The target was a cupin protein, with this sequence: MAKCRVFAIDQGLKTVVEDGLYTKHLFGTNVSVSVVKFVAPKGPEIPAKAHHHGEEISLQIIGGCNVIEGPGLGDPEDPVTDMAPNMALVIPGGLSHYGENFMGPEGASMRLNVVTPPRAEFGPEDGAPYYPLKNRDDAA

The starting binder was a nanobody of 116 residues: QVQLVESGGGLVQPGGRLRLSCAASGFPFVIRGMQWYRQSPGTERELVAAIRLSSDITDYGDSVKGRFTISRDNAKTTVYLEMNSLKPEDTATYYCSAIARNISYWGRGTQVTVSS

Predicted starting complex, target first:
Amino acid sequence: MAKCRVFAIDQGLKTVVEDGLYTKHLFGTNVSVSVVKFVAPKGPEIPAKAHHHGEEISLQIIGGCNVIEGPGLGDPEDPVTDMAPNMALVIPGGLSHYGENFMGPEGASMRLNVVTPPRAEFGPEDGAPYYPLKNRDDAA
Amino acid sequence: QVQLVESGGGLVQPGGRLRLSCAASGFPFVIRGMQWYRQSPGTERELVAAIRLSSDITDYGDSVKGRFTISRDNAKTTVYLEMNSLKPEDTATYYCSAIARNISYWGRGTQVTVSS
Repeated sequence: MAKCRVFAIDQGLKTVVEDGLYTKHLFGTNVSVSVVKFVAPKGPEIPAKAHHHGEEISLQIIGGCNVIEGPGLGDPEDPVTDMAPNMALVIPGGLSHYGENFMGPEGASMRLNVVTPPRAEFGPEDGAPYYPLKNRDDAA
Repeated sequence: QVQLVESGGGLVQPGGRLRLSCAASGFPFVIRGMQWYRQSPGTERELVAAIRLSSDITDYGDSVKGRFTISRDNAKTTVYLEMNSLKPEDTATYYCSAIARNISYWGRGTQVTVSS
């Protein structure tokens, strides 16, 4: 019999970049949830690669993020959505996007990203990091 | 080439006011946010105020809410910090910061001293 599961989104985060980026990925059958927390001092400088996946609902919890649609080439005409706490954004499946993070007074920017179908690349065996080491090499 | 130049710091009495300016130039990508940070000797740098340049969404540190106001010019190349009701605790070096394409840029800072 299926049962509810409870997680604390602010506990047990995995270090991706010390003093910069902490994550936690949670998998249901039909959705995944990614907790992504950027912290000062390194958080604002962590490069992000434009990417796409299934449909996403992104919920800004702490601090801010500009969500930029496009291939990540810096075009000033690329559409931008400014996220602040208590805002949610629906990102259509397949739409290429990336984020620029803005630390709040708490020294952090934190989002919950709910995606369907589940983002298998964040699983234990195939969770290739989209974060600093890979993005640094690719983003140049 | 890239520059953030702060101005407007100085010595002021408690209860006084100052206006800081930060002019941005030479950026190769769109600046999406600018911030003011401050740091006193022996402390960590703390966020004072931030503005998102595409939406004018602002944010403030708890200790300055209601007293300080961040704003920007029409060209989005200069941001201002209006500081009212200044207290000795506001004494610090104030740094302008900007984010463009996930790179943080920092000015050299301007000193604000609040004392009798």

The site lay across the target's strands around G64 to I68, V80 to M83 and Y98 to F102, along with a helical turn at P44 and E45 and the neighbouring loops. Both chains are numbered sequentially here, without an antibody numbering scheme. Every structure was computed, and every change in binding reflects a model's assessment of the interface rather than a measurement.

At the start, the binder's CDR1 paired R32 with target E100. In CDR2, R52, S54 and S55 gathered around target D82, while CDR3 lay against target P44, E45, L73 and F102. Framework residue L47 rested on target G104 and P105. This design was the first lead, and each mutant was made from the current lead and compared with it.

We begin with F29->V + S55->T, which gave a large predicted loss. The model could not place this mutant with confidence. Binder F29, in CDR1, had no steady target contact, whereas S55, in CDR2, hydrogen-bonded to target D82 through both backbone and side chain. Threonine keeps the hydroxyl but adds a methyl group that may have crowded this pairing, although either mutation could have been responsible.

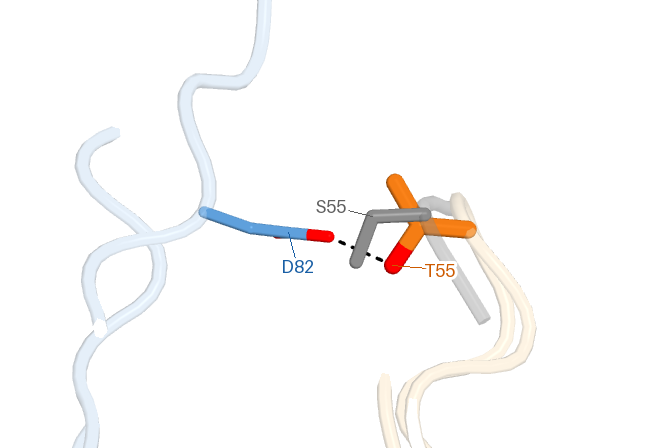
S55->T beside target D82, with the old side chain in gray, the new one in orange and target residues in blue. Dashes in these pictures mark polar contacts in a single prediction; the text goes by what most predictions agree on, which may be fewer bonds.

With R32->E, predicted affinity decreased sharply. The binder's arginine had packed against target I68 and V80 and formed a salt bridge with E100, and without it no reliable pose emerged. Glutamate would bring a negative charge toward another, so a lost attraction and a new repulsion probably acted together.

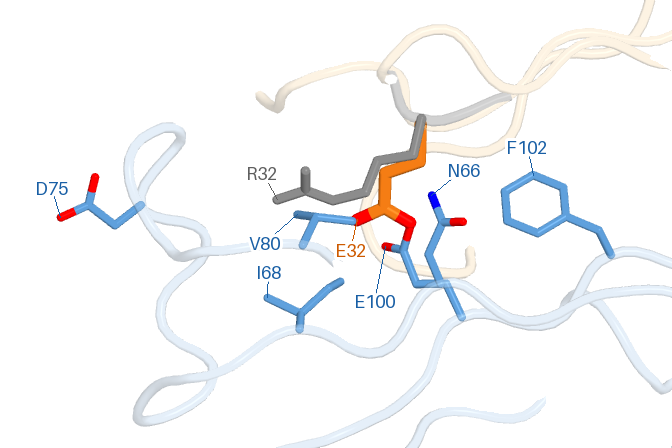
R32->E laid onto the earlier design's pose, near target I68, V80 and E100.

F29->P + S55->T was predicted to be highly damaging. The complex was again uncertain, leaving no evidence that binder S55's bonds to target D82 survived. Two failures sharing the threonine cast suspicion on it, but proline could also have distorted CDR1 by restricting its backbone.

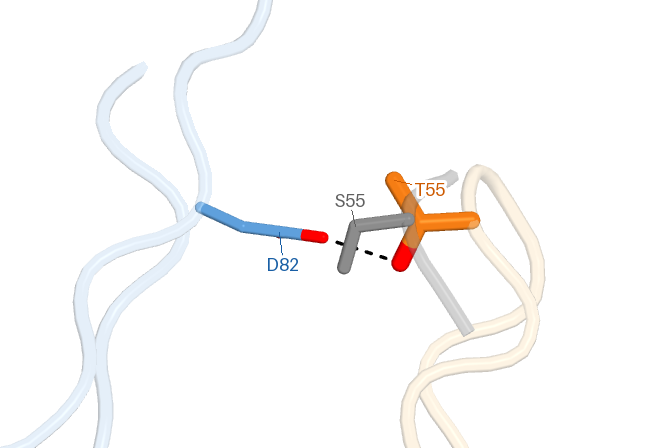
S55->T next to target D82.

G33->F + R101->I was far less likely to bind, by the model, and had no trustworthy pose. Binder G33, in CDR1, had only grazed target F102. R101, in CDR3, had hydrogen-bonded to the target's G72 backbone and to E100, and leaned on L73. Adding a bulky ring and removing a long polar side chain were both plausible causes.

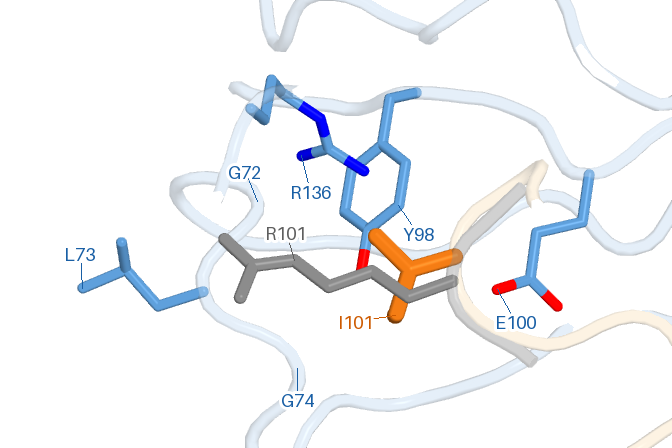
R101->I among target G72, L73, G74 and E100.

R32->V underperformed badly in silico, with no dependable placement on the target. Valine is hydrophobic, like target I68 and V80, but it is short and cannot form a salt bridge with E100. Since even a neutral replacement failed, the position seemed to need arginine's reach or positive charge.

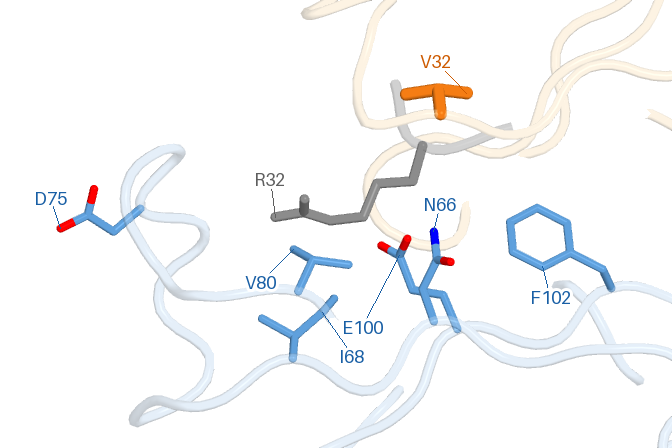
R32->V with target I68, V80 and E100.

For S54->R + S104->R, the predicted loss was severe. Binder S54 had hydrogen-bonded to target D82, and S104, in CDR3, had rested against target E45. Arginines facing two acids might look attractive, yet the model settled on no convincing complex. Perhaps one or both were too long for the space a serine had occupied.

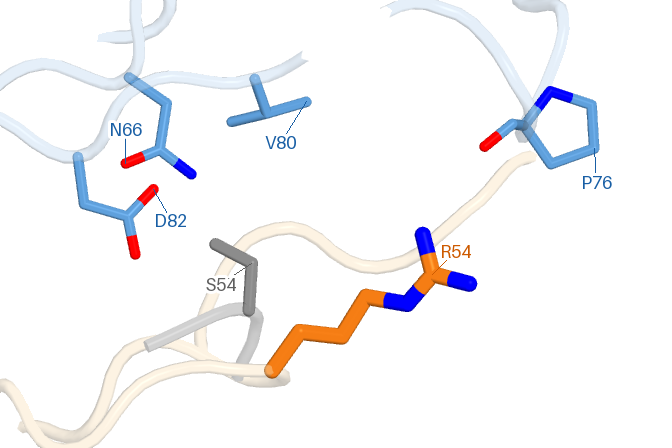
S54->R laid onto the earlier design's pose, near target N66, V80 and D82.

F29->E increased predicted affinity and became the current lead. Where the phenylalanine had made no lasting contact, the glutamate just brushed target G74. Elsewhere, binder N102 gained a hydrogen bond to the backbone of target G99. So little direct contact does not explain the gain, which may have come indirectly through the positioning of the loops.

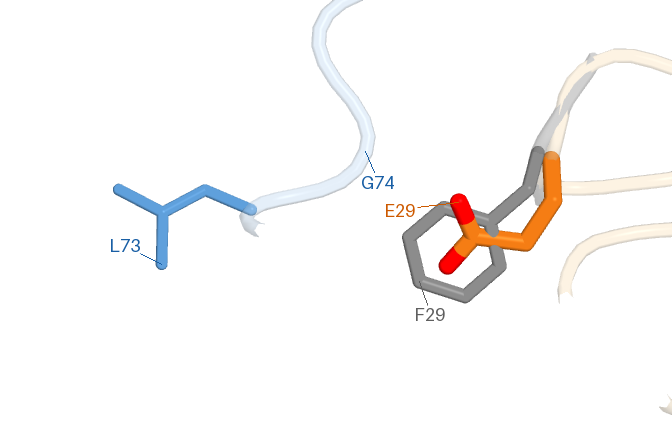
F29->E near target L73 and G74.

On that background, N102->Y + S104->I brought a further predicted gain and was carried forward. The binder's tyrosine kept the bond to the target's G99 backbone and spread against E45, I46, P47 and E100. The isoleucine still packed against target E45, and its backbone now hydrogen-bonded to that residue.

Nearby, binder R32 traded packing on target I68 and E100 for F102 while keeping its salt bridge, and R52 added contacts with target G64 and C65. Binder positions 101 and 102 gave up backbone bonds to target E100. The larger side chains probably covered this partly nonpolar surface better, though the credit belonged to the pair.

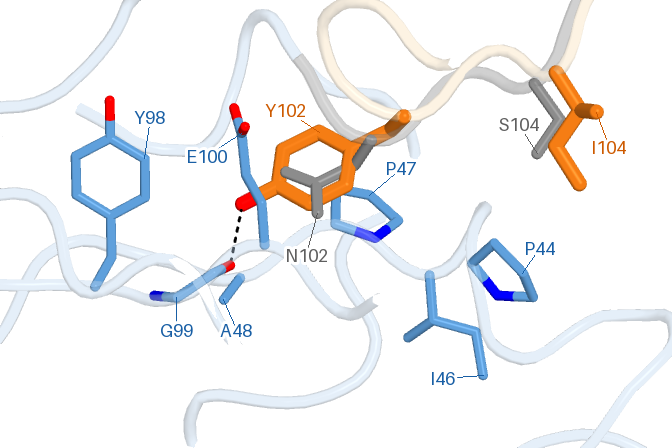
N102->Y + S104->I against target P44, I46, P47, G99 and E100.

R52->Y was predicted to be damaging, so the current lead stayed. This CDR2 arginine had hydrogen-bonded to target N66 and the backbones of C65 and M83, while packing against G64, D82 and F102. Tyrosine kept the G64 and D82 packing and bonded to the G64 backbone, but lost the rest. Binder R32 also shifted from target F102 toward N66 and I68. A single hydroxyl apparently could not replace arginine's several hydrogen-bond donors.

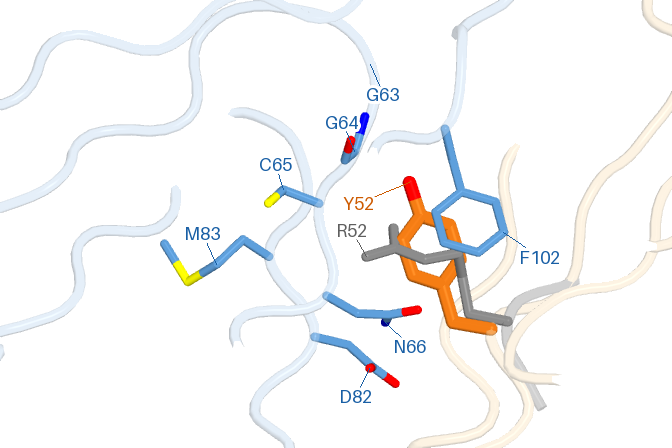
R52->Y among target G64, C65, N66, D82, M83 and F102.

R32->E + S54->R caused a steep decrease in predicted affinity, and the binder's position became uncertain. The mutations removed the salt bridge to target E100 and replaced a serine bonded to target D82. The charge reversal had already failed alone in the starting design, and adding a positive charge in CDR2 did not rescue it.

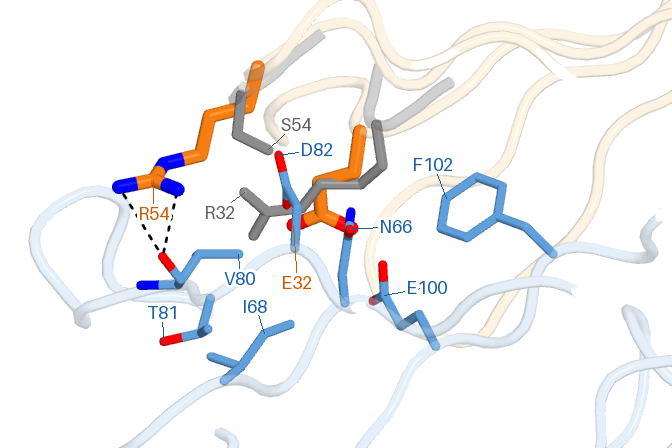
R32->E + S54->R with target N66, D82, E100 and F102.

Y102->N + I104->A fell far below the current lead in silico. The restored asparagine still bonded to the target's G99 backbone, and the binder's backbone bonds to target E100 returned, but the packing against E45, I46 and P47 was gone. Alanine scarcely reached target P44 and E45, and the backbone bond to E45 disappeared. This suggested that broad side-chain coverage was worth more here than the recovered hydrogen bonds.

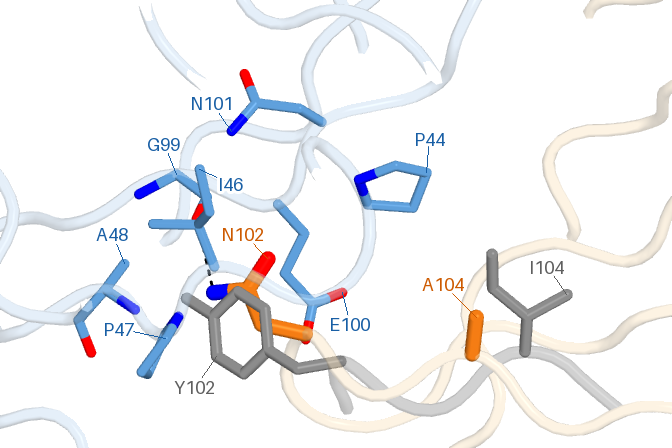
Y102->N + I104->A near target P44, I46, P47, G99 and E100.

S55->K produced a large predicted loss. The binder's serine had held target D82 with two hydrogen bonds and close packing, while lysine hardly met it, despite the complementary charge. The likely requirement was a small hydroxyl side chain in just the right place, which would also fit the earlier threonine mutants.

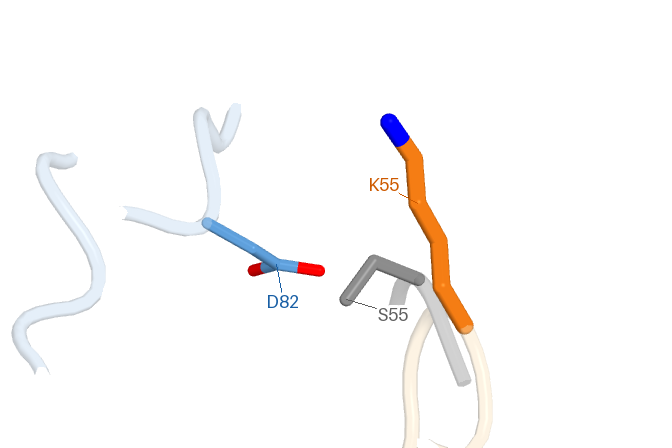
S55->K beside target D82.

By the model, R32->P + D59->Y was much less likely to bind. Proline still touched target F102 but gave up the salt bridge to E100. At binder position 59, in CDR2, contact moved from target P105 to A40, M103 and G107. The whole pose shifted: binder L47 left target G104 and P105, V30 left target P76, and R45 found a salt bridge with target E45. The new contacts evidently did not compensate, and the two mutations' shares could not be separated.

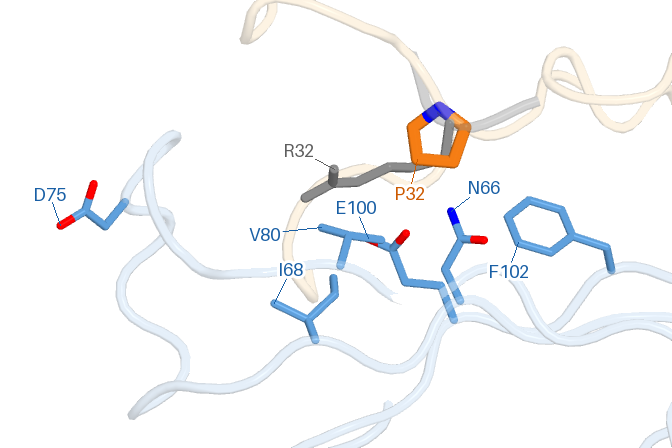
R32->P with target I68, V80, E100 and F102.

G33->F, by itself, was predicted to be strongly damaging, and no credible complex formed. The binder's glycine had been in only faint contact with target F102. There may have been no room for a ring, or CDR1 may have needed glycine's flexibility. This mutation might therefore have been enough to explain the earlier loss with G33->F + R101->I.

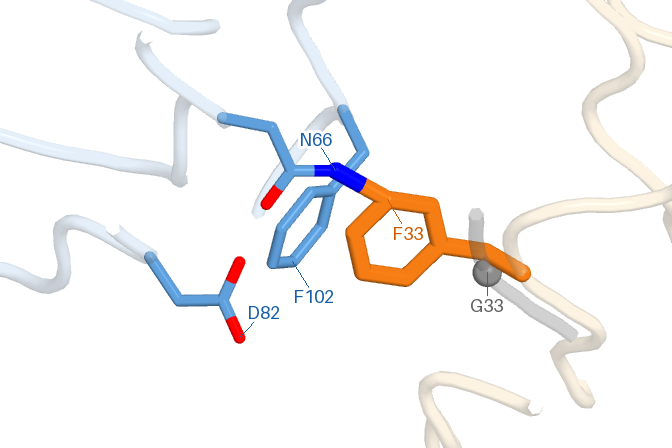
G33->F near target N66, D82 and F102.

R101->E + I104->V gave a major predicted loss and an unresolved pose. In the current lead, binder R101 only skimmed the target's G72 to G74 loop, Y98 and E100, while I104 packed against and bonded to target E45. Another negative charge near E100 could have been repelled, but the shortening at binder position 104 remained a possible contributor.

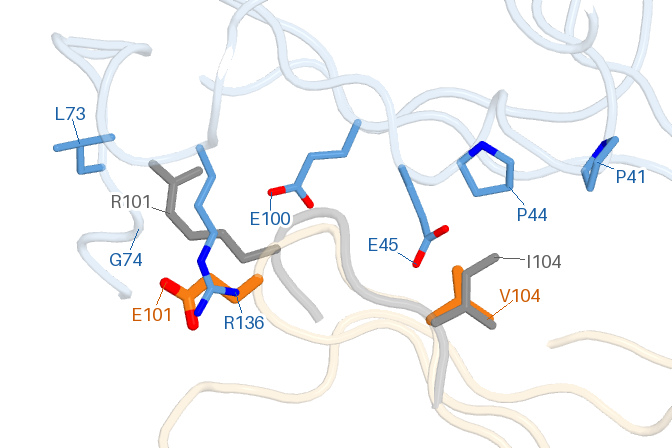
R101->E + I104->V laid onto the earlier design's pose, near target P44, E45, L73 and E100.

V30->T + I99->Q was predicted to be advantageous and took over as the current lead. In CDR1, threonine made weaker contact with target P76 than valine had. In CDR3, glutamine preserved the packing against target F102 and added a hydrogen bond to the backbone of target N101. That bond is the more visible explanation, since glutamine can pack along its length and bond at its tip, but neither mutation was tested alone.

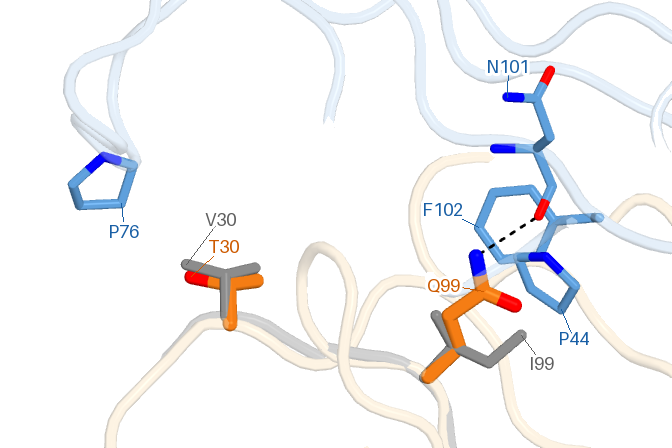
V30->T + I99->Q with target P44, P76, N101 and F102.

Predicted affinity dropped heavily with S54->G + Q99->P, and the model found no secure pose. Binder S54 was by then only lightly touching target N66, V80 and D82, whereas Q99 had its bond to target N101 and its packing on F102. Proline could not supply that bond and may have bent CDR3, while glycine may have loosened CDR2.

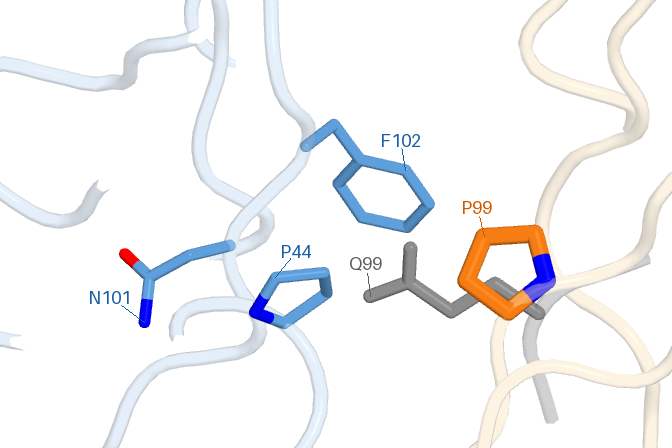
Q99->P laid onto the earlier design's pose, near target P44, N101 and F102.

I104->V was predicted to be tolerated, with essentially no change, and the current lead was kept. Like isoleucine, valine packed against target P44 and E45 and preserved the backbone bond to E45. Either branched side chain appeared sufficient. That pointed to R101->E as the likelier culprit in the earlier double mutant, although the background had since changed.

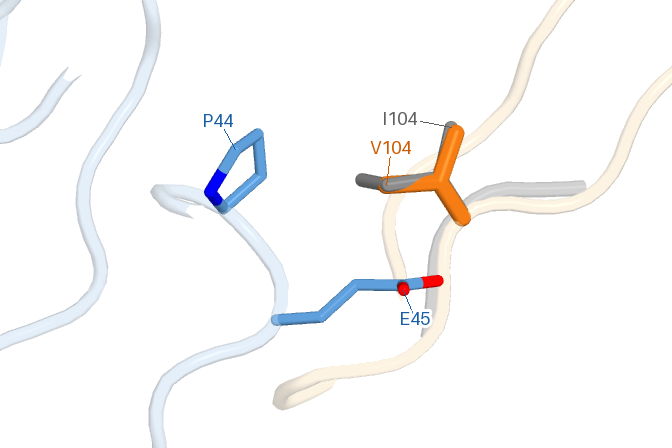
I104->V against target P44 and E45.

The best design overall carried F29->E + V30->T + I99->Q + N102->Y + S104->I. It far outperformed the starting nanobody in silico, and its interface was predicted with confidence.

Its sequence was: QVQLVESGGGLVQPGGRLRLSCAASGFPETIRGMQWYRQSPGTERELVAAIRLSSDITDYGDSVKGRFTISRDNAKTTVYLEMNSLKPEDTATYYCSAQARYIIYWGRGTQVTVSS

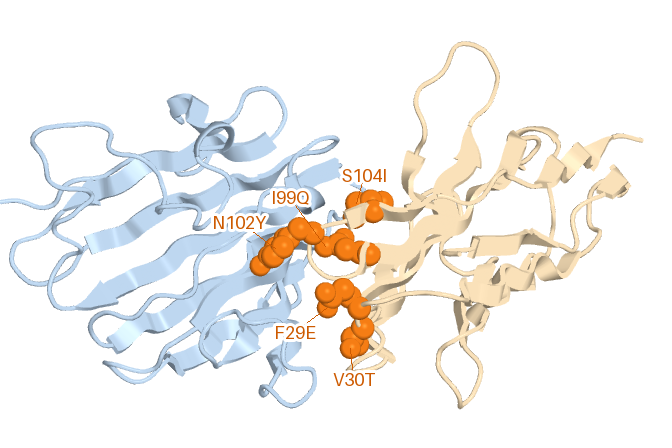
The final complex, with the target in pale blue, the binder in pale orange and side chains that differ from the start as orange spheres.

So what does this target want from a binder? The predictions favored three polar anchors: R32 to pair with target E100, R52 to hydrogen-bond with target C65, N66 and M83, and a small serine at 55 to hold target D82. Around them, binder I57 packed against target D82 and A84, and L47 and D59 against target P105.

In CDR3, the predictions favored an aromatic side chain at 102 lying along target E45 to A48, together with isoleucine or valine at 104 against target P44 and E45. Glutamine at 99, reaching the target's N101 backbone, was favored in combination with threonine at 30. Glutamate at 29 also helped, for reasons the contacts left unclear.

The things to avoid were replacing those anchors, putting bulk at binder position 33, and shrinking 102 and 104 together. More tentatively, since they were only changed in pairs, binder S54 and R101 were best left alone. Opposite charge was no guarantee of a predicted gain on this acidic site, where a side chain apparently also needed the right length to meet its partner.